# Nanobody variants against the methyltransferase EFM4

Target, protein-lysine N-methyltransferase EFM4 from Microbotryomycetes: MADLAASGDAPELGAPLPPSRLGTQDHWNSVYEREVKMFNEIGDEGEVWFGEDSAQDMVEWAEEHFPHLDGRILDLGTGNGQLLFAFSAAGYTSLTGVDYSPLSIQLAESVLAARLASDEHTVSSPPPSFFTADILDVALGETVPHVTDSEEKWDLVTDKGTYDAVCLSDEVRQGRNLRELYVESVSKLLQPGGLFLITSCNWTQAELEKAFVTPASGLSVHSHVPRASFQFGGSTGSSITTVAFEKQ

Starting nanobody: QVQLQESGGGLVQPGGSLRLSCAASGFTFKYAIMSWVRQAPGEGREWVSDIGPDSDRKFYADSVKGRFTIARDNVKNTLYLLMDSLKSDDTAVYYCARDKIFPSANFDLLFDHWGQGTQVTVSS

This is the structural model for those sequences.
């Protein structure tokens, strides 16, 4: 239950975000339709959510804590693929990105093709792979092609802004909210000892810890990326938070 | 310089109609996702509607769905809001805004440019 106005029940600890259109697939399809158009017309690869420094901070974390360049990495809600291109440039060679928007995958594949045709960018061999998938289906017990169809699970799972979008939805599937399905999906995707690295603009470190560290998830806090606070546009302050969890 | 200038507000009776316009300049309008946002007296700002670059994706707040229509003209660089069946609750300053695209719960971070606003007053 994410909306107190409907029933008057007390909110759960770590109160839900107000739902918005930013939690909907229709919205994200519209965003990626725009970005595909811009790429096709002027070569703009699209936005790097939270800026290039946030993606680089995640790669630097991985260089320290996940130095296995052939470890299996899955990026959730990969968008235009920019996080995986950053991992690729750093030498990681087992990179898979998924997004439920086919338009985002079309964009990521087009950007990859352009980068491979140019010598201006370093791309790993093999290059990143991209697939349309809804990883919430993992928690619902479905086989998700390219994600759950191997006996081996994932060594590192990454999220940059995807949980933020999921939490802006009030959708329910089979009686379960999408936040619960997301946490369960992440847990099911990880090898024992595997790592989940998340960057969020909507949640504090403590809130992410409460959401992801539960008896059912089998996750524990691993580490975080230290950051100074910063402000967006004057008096309203917000920061991004990057936290890693380990599957037990 | 990015500029957004709204017009078409005014005083109207309940059940009446208005058409708002927003003239845009200083950026490539046809690539932008554009929104209407309103602020009633003493209230916070409320997102009303948005429209994608090619006019093929339009979204509305539940409070206006079925009564308001968003449109754009990419040749004239103009955003429109056609408001029908107006109610007193629709009384607000209406702003044209350009969307900034990432999944923030902070309303102030969802838009990077705003117009000056146009007043719509619905009273009998």
């Amino acid at each position: 239950m994410a909306d107190l106005a409907a029933s008057g029940d007390a909110p759960e600890l770590g109160a839900p975000l107000p739902p918005s259109r930013l939690g909907t697939q229709d919205h994200w399809n519209s965003v990626y339709e725009r970005e595909v158009k811009m790429f096709n017309e002027i070569g703009d690869e699209g936005e790097v959510w939270f800026g290039e420094d946030s993606a680089q901070d995640m790669v630097e974390w991985a260089e320290e804590h996940f130095p296995h360049l052939d470890g299996r990495i899955l990026d959730l809600g990969t968008g235009n693929g920019q996080l995986l291109f950053a991992f690729s440039a750093a030498g990681y060679t087992s990179l898979t990105g998924v997004d439920y928007s086919p338009l985002s995958i079309q964009l990521a594949e087009s950007v990859l093709a352009a980068r491979l045709a140019s010598d201006e960018h370093t791309v790993s061999s093999p290059p990143p792979s991209f697939f349309t998938a809804d990883i919430l289906d993992v928690a619902l017990g479905e086989t998700v092609p390219h994600v759950t169809d191997s006996e081996e699970k994932w060594d590192l799972v990454t999220d940059k802004g995807t949980y933020d979008a999921v939490c802006l939805s009030d959708e329910v599937r089979q009686g379960r909210n999408l936040r619960e399905l997301y946490v369960e999906s992440v847990s099911k995707l990880l090898q024992p000892g595997g790592l989940f690295l998340i960057t969020s603009c909507n949640w504090t470190q403590a809130e992410l810890e409460k959401a992801f560290v539960t008896p059912a998830s089998g996750l524990s806090v691993h580490s975080h990326v230290p950051r100074a606070s910063f402000q967006f546009g004057g008096s309203t302050g917000s920061s991004i938070t990057t936290v890693a969890f380990e599957k037990q | 310089q990015v500029q957004l200038q709204e017009s078409g507000g005014g005083l109207v009776q309940p059940g009446g109609s208005l058409r708002l316009s927003c003239a845009a300049s200083g950026f490539t309008f046809k690539y932008a996702i554009m929104s209407w946002v309103r602020q009633a007296p003493g209230e916070g700002r409320e997102w009303v509607s948005d429209i994608g670059p090619d006019s093929d994706r339009k979204f509305y707040a539940d409070s206006v769905k079925g009564r308001f229509t968003i449109a754009r003209d990419n040749v004239k660089n103009t955003l429109y809001l056609l408001m029908d069946s107006l109610k007193s609750d629709d009384t607000a300053v209406y702003y044209c805004a350009r969307d900034k695209i990432f999944p923030s719960a902070n309303f102030d971070l969802l838009f990077d440019h705003w117009g000056q606003g146009t007043q719509v007053t619905v009273s009998s």

The binder's CDR1 and CDR2 loops lie along a helical stretch of the target, Asp26 to Glu41. Binder Asp50 and Asp99 form salt bridges with target Arg21, while CDR3 reaches target Trp49, Phe50 and Asn202. Numbering is sequential along each chain.

All structures and binding changes here are computed, not measured. Each variant is built on and compared with the reference, the best design so far.

## p.Tyr31Met, p.Arg57Glu, p.Phe59Leu, p.Ser104Pro

Problem: Would you expect these mutations to help the binder engage EFM4?

Solution: No, they are predicted to hinder it greatly. No reliable pose emerges. Reversing the charge of binder Arg57 plausibly turns its salt bridge with target Glu33 into repulsion, but any of the four could contribute.

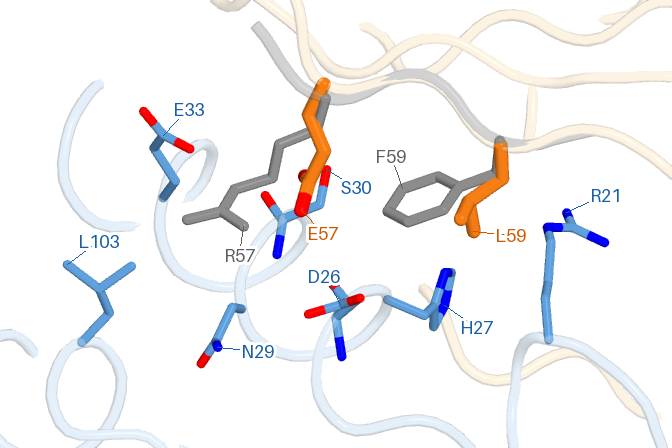
Mutations p.Arg57Glu and p.Phe59Leu are overlaid on the reference pose near target Asp26 and Glu33, with old side chains gray, new ones orange and target residues blue. Dashes in these pictures mark polar contacts in a single prediction; the text goes by what most predictions agree on, which may be fewer bonds.

## p.Asp50Ile, p.Asn106Met, p.Asp108Leu, p.Leu109Ile

Problem: Do these mutations strengthen or weaken the complex?

Solution: They weaken it sharply in the model, leaving the binder's placement uncertain. Isoleucine cannot replace binder Asp50's salt bridge to target Arg21, a likely cause because the other three positions had little contact.

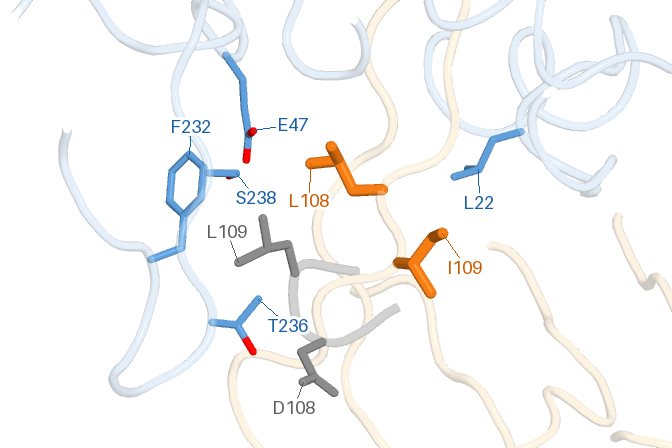
Mutations p.Asp108Leu and p.Leu109Ile are overlaid on the reference pose near target Thr236 and Ser238.

## p.Phe102Ile, p.Ala105Ile

Problem: If the reference acquires this pair, which way would binding move?

Solution: Upward, by prediction, and this variant becomes the reference. Binder Ile102 keeps target Trp49 and Phe50 but releases Cys201. Binder Ile105 extends its packing beyond target Leu17 to Leu4, Leu168 and Asn202, and framework Arg45 pairs with target Asp3. Added hydrophobic burial may help, though neither mutation is tested alone.

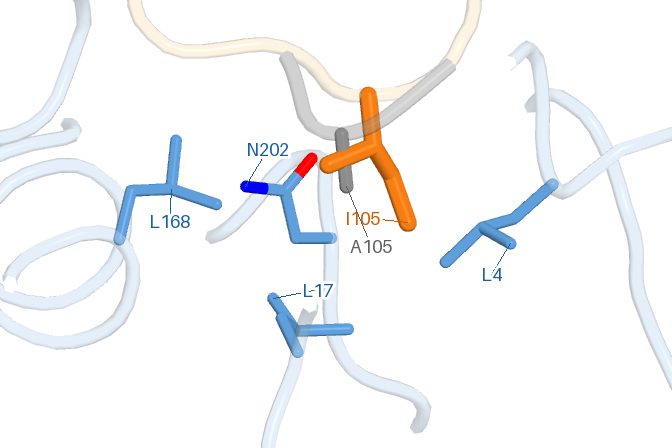
Mutation p.Ala105Ile appears among target Leu4, Leu17, Leu168 and Asn202.

## p.Gly52Ser, p.Ile105Arg

Problem: Should this pair help the binder engage?

Solution: No, predicted engagement suffers badly. Binder Arg105 adds a hydrogen bond to target Asn202's backbone but loses Leu4 and Leu168, while binder Ser52 only grazes target Ser30. The bridge to target Asp3 also disappears. A charged group may suit those leucines poorly.

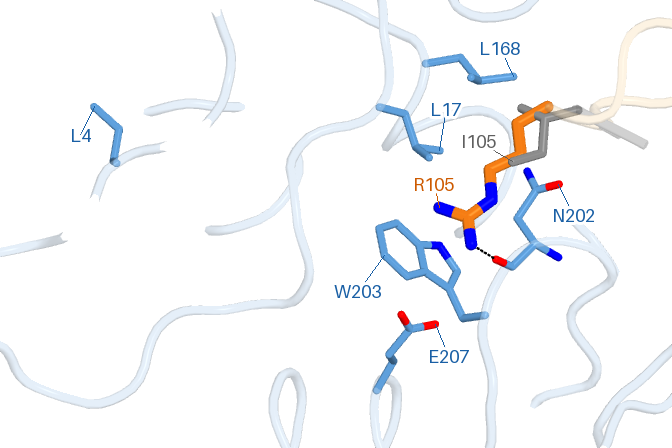
Mutation p.Ile105Arg is shown with target Leu4, Leu168 and Asn202.

## p.Ile101Leu, p.Ile105Arg, p.Asn106Tyr, p.Phe107Tyr

Problem: Does this set tighten or loosen the complex?

Solution: It loosens the modelled complex considerably. Binder Leu101 gains a backbone hydrogen bond to target Trp49, but the arginine again sheds leucine contacts. The new tyrosines lose packing against target Ser238 and Met1 to Asp3, so the losses may outweigh the gain.

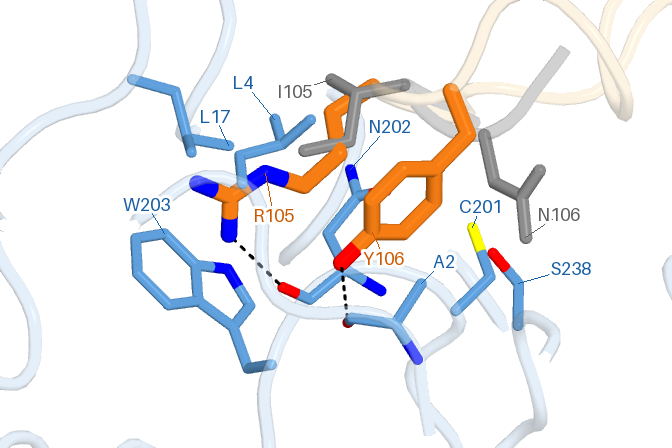
Mutations p.Ile105Arg and p.Asn106Tyr appear near target Leu17, Cys201 and Ser238.

## p.Pro103Gly, p.Ser104Arg

Problem: Suppose the reference takes these mutations: where does binding go?

Solution: Steeply downward in the prediction, with no dependable pose. Binder Pro103 nestles against target Trp28, Trp49, Asp164 and Ala165 in the reference. Glycine removes that ring and frees the backbone, although the neighbouring arginine could also be responsible.

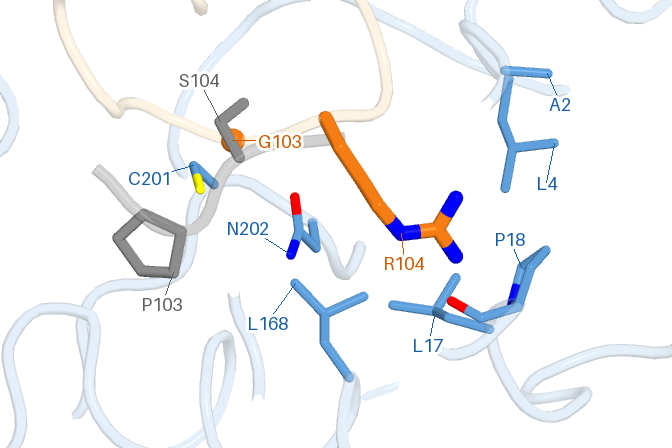
Mutations p.Pro103Gly and p.Ser104Arg are overlaid on the reference pose near target Cys201 and Asn202.

## p.Pro53Val, p.Ile105Arg

Problem: Would you expect this pair to aid engagement?

Solution: No, predicted engagement seems about unchanged, and the reference stays. Binder Val53 adds contact with target Lys37, while binder Arg105 loses target Leu4 and Leu168 as the pose shifts. The effects may cancel; arginine here does not always bring a decline.

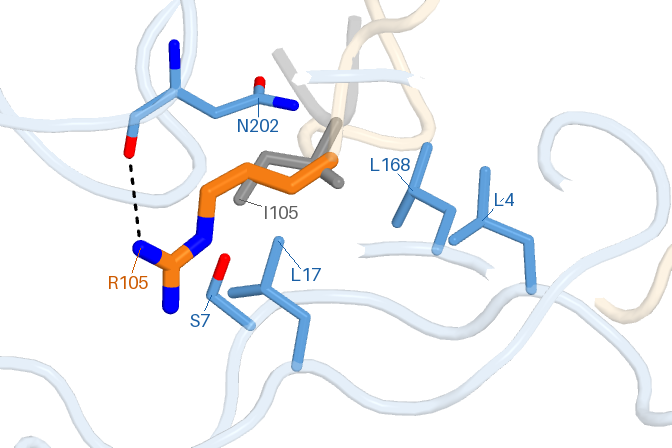
Mutation p.Ile105Arg is drawn with target Leu4, Ser7, Leu17 and Asn202.

## p.Tyr31Trp, p.Arg57Tyr

Problem: Do these aromatics strengthen or weaken the complex?

Solution: They strengthen the predicted complex, and both carry forward. Binder Trp31 lies against target Lys37, Met38 and Glu41, giving up the hydrogen bond to Glu41. Binder Tyr57 keeps target Ser30 without the salt bridge to Glu33. Broad rings may suit this helical face, but the credit cannot be divided.

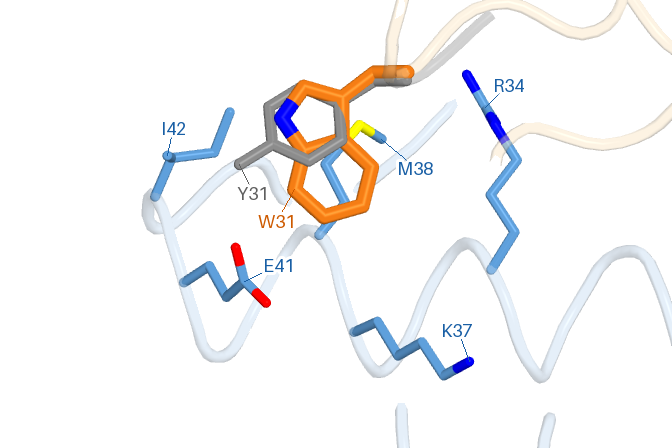
Mutation p.Tyr31Trp appears beside target Lys37, Met38 and Glu41.

## p.Gly52Ser, p.Pro53Val

Problem: With this pair added, which direction would binding take?

Solution: Downward, according to the model. Binder Val53 touches target Arg34 as proline did, and binder Ser52 merely brushes target Ser30 and Glu33. These contacts do not explain the decline.

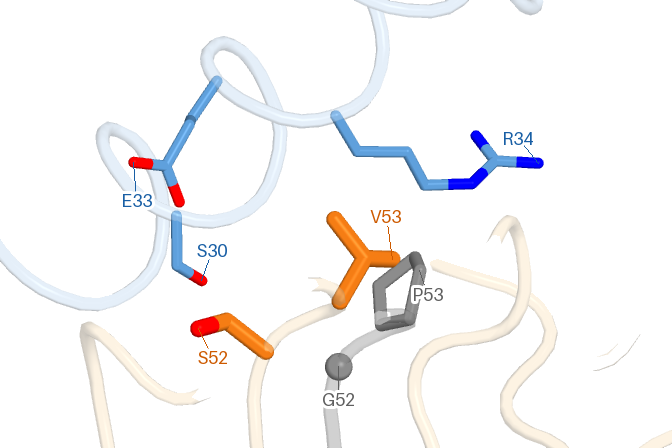
Mutations p.Pro53Val and p.Gly52Ser are shown with target Ser30, Glu33 and Arg34.

## p.Phe59His, p.Leu109Trp

Problem: Are these mutations likely to help engagement?

Solution: No, they are expected to hinder it severely. Binder His59 loses target His27, yet binder Trp109 gains target Phe50, Ser238 and Ile240, with a hydrogen bond to Ser238's backbone. The contacts leave so large a drop unexplained.

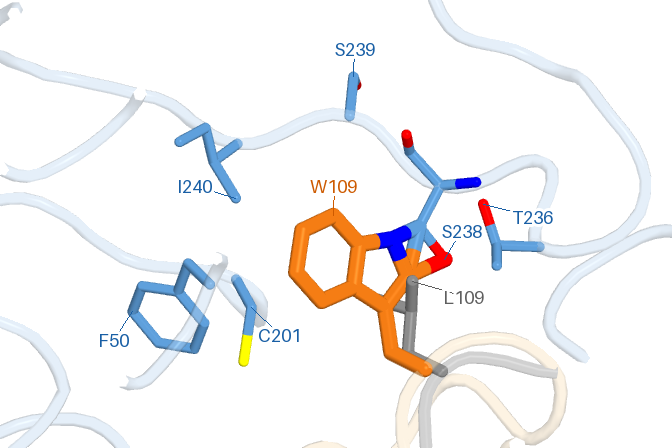
Mutation p.Leu109Trp appears among target Phe50, Ser238 and Ile240.

## p.Ile105Arg, p.Leu110Asn

Problem: Is the complex stronger or weaker with this pair?

Solution: Much weaker, as computed. Binder Arg105 preserves the current contacts with target Leu17 and Asn202, whereas binder Asn110 scarcely reaches target Leu22. Losing that leucine-to-leucine packing is a plausible cause.

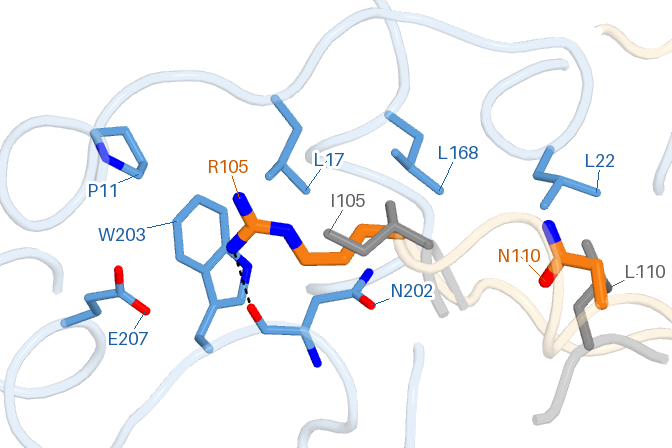
Mutations p.Ile105Arg and p.Leu110Asn are drawn with target Leu17, Leu22 and Asn202.

## p.Trp31Tyr, p.Pro53Val, p.Ser104Leu, p.Asn106Tyr

Problem: If the reference gains this set, how would binding move?

Solution: Far downward, the model suggests. Binder Tyr31 recovers its hydrogen bond to target Glu41, and binder Val53 and Leu104 add target Glu33 and Cys201, respectively. However, binder Tyr106 makes only glancing contact and binder Ile102 loses target Trp49, so CDR3 may be seated less well.

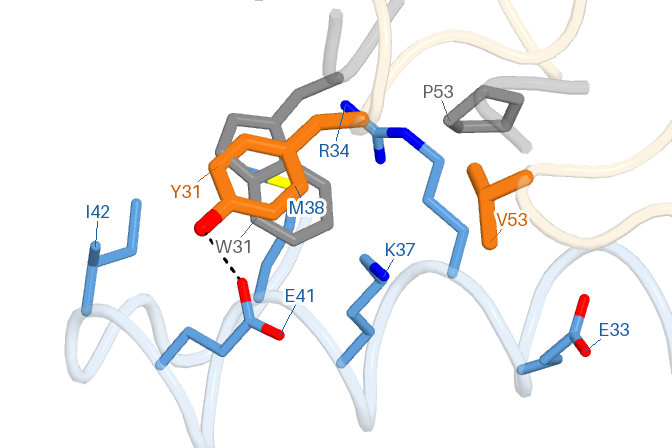
Mutations p.Trp31Tyr and p.Pro53Val appear along target Glu33, Arg34 and Glu41.

## p.Trp31Tyr, p.Pro53Val, p.Ser104Tyr, p.Ile105Ala

Problem: Would you expect this set to help engagement?

Solution: Yes, it is predicted to help, and all four enter the reference. Binder Tyr31 hydrogen-bonds to target Glu41, binder Val53 meets target Arg34 and Lys37, and binder Tyr104 rests on target Cys201. Binder Ala105 retains target Leu17 and Asn202. The previous variant shares the first two mutations, so the difference between them traces to binder positions 104 to 106.

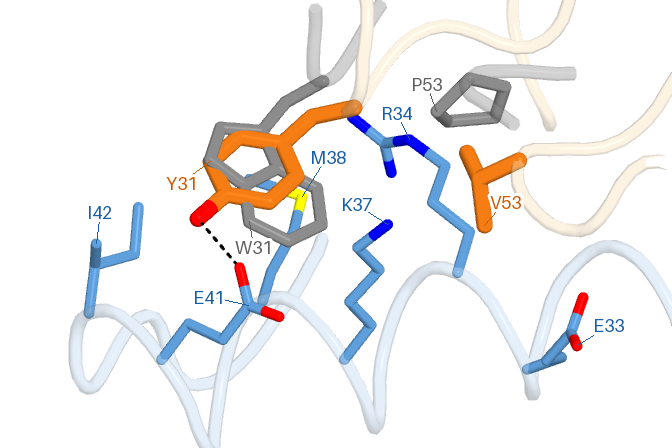
Mutations p.Trp31Tyr and p.Pro53Val appear along target Arg34, Lys37 and Glu41.

## p.Ile33Thr, p.Gly52Asn, p.Ala105Val, p.Leu109Lys

Problem: Does this combination strengthen or weaken the complex?

Solution: It markedly weakens the computed complex. Binder Thr33 loses packing against target Val31 and Arg34, and binder Lys109 leaves target Gly237. Binder Val105 keeps alanine's contacts. A new hydrogen bond from binder Asn52 to target Glu33 apparently cannot repay the lost packing.

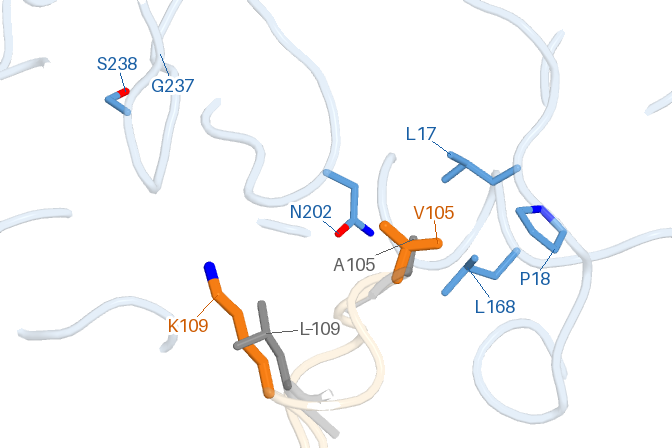
Mutations p.Ala105Val and p.Leu109Lys are shown with target Leu17, Asn202 and Gly237.

## p.Asp54Glu, p.Ile101Pro, p.Ala105Arg, p.Leu109Gly

Problem: Were the reference to acquire these, where would binding head?

Solution: Sharply downward, by prediction. Binder Glu54 bridges to target Lys37 but nears the like-charged Glu41, and binder Arg105 adds its hydrogen bond to target Asn202. Binder Pro101 loses target Glu47, and binder Gly109 loses target Gly237. Proline and glycine may reshape CDR3, since binder Ile102 also slips off target Trp49.

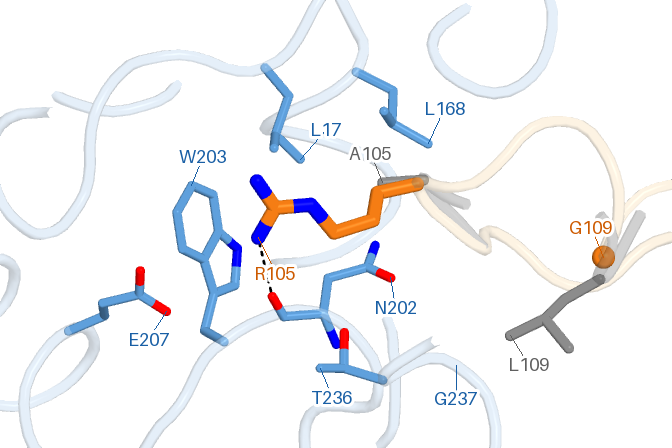
Mutations p.Ala105Arg and p.Leu109Gly are drawn with target Leu17, Asn202 and Gly237.

## What EFM4 wants from a binder

The best design overall: QVQLQESGGGLVQPGGSLRLSCAASGFTFKYAIMSWVRQAPGEGREWVSDIGVDSDYKFYADSVKGRFTIARDNVKNTLYLLMDSLKSDDTAVYYCARDKIIPYANFDLLFDHWGQGTQVTVSS

It carries p.Pro53Val, p.Arg57Tyr, p.Phe102Ile and p.Ser104Tyr, and its predicted binding is far better than the start's, with a confidently modelled interface.

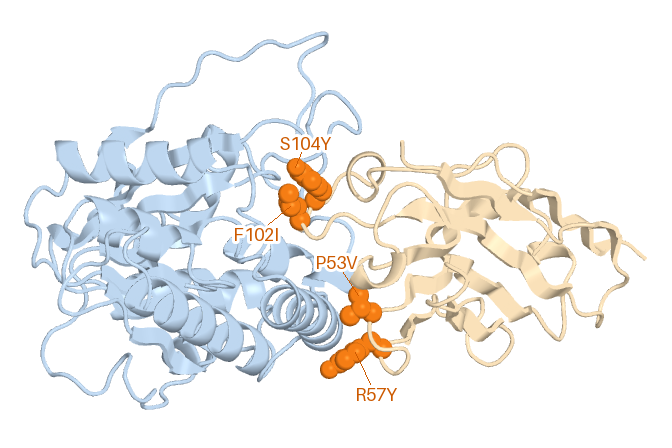
The final complex shows the target in pale blue and the binder in pale orange, with side chains that differ from the start as orange spheres.

Along the target helix, the predictions favor aromatics at binder positions 31, 57 and 59 and branched hydrophobic residues at 33 and 53. They also favor keeping binder Asp50 and Asp99 against target Arg21.

In CDR3, the preferred binder places Ile102 and Pro103 against the target's aromatic residues, Tyr104 on target Cys201 and Leu110 on target Leu22, and retains Ile101 and Leu109. Alanine or isoleucine can serve at binder position 105, whose backbone hydrogen-bonds to target Asn202.

The predictions disfavor variants that replace binder Gly52, Asn106 or Leu109, make positions 33 or 110 polar, or, usually, put arginine at 105. Because mutations always arrive in groups, these are inferences, but an added hydrogen bond repeatedly fails to rescue a variant that loses packing.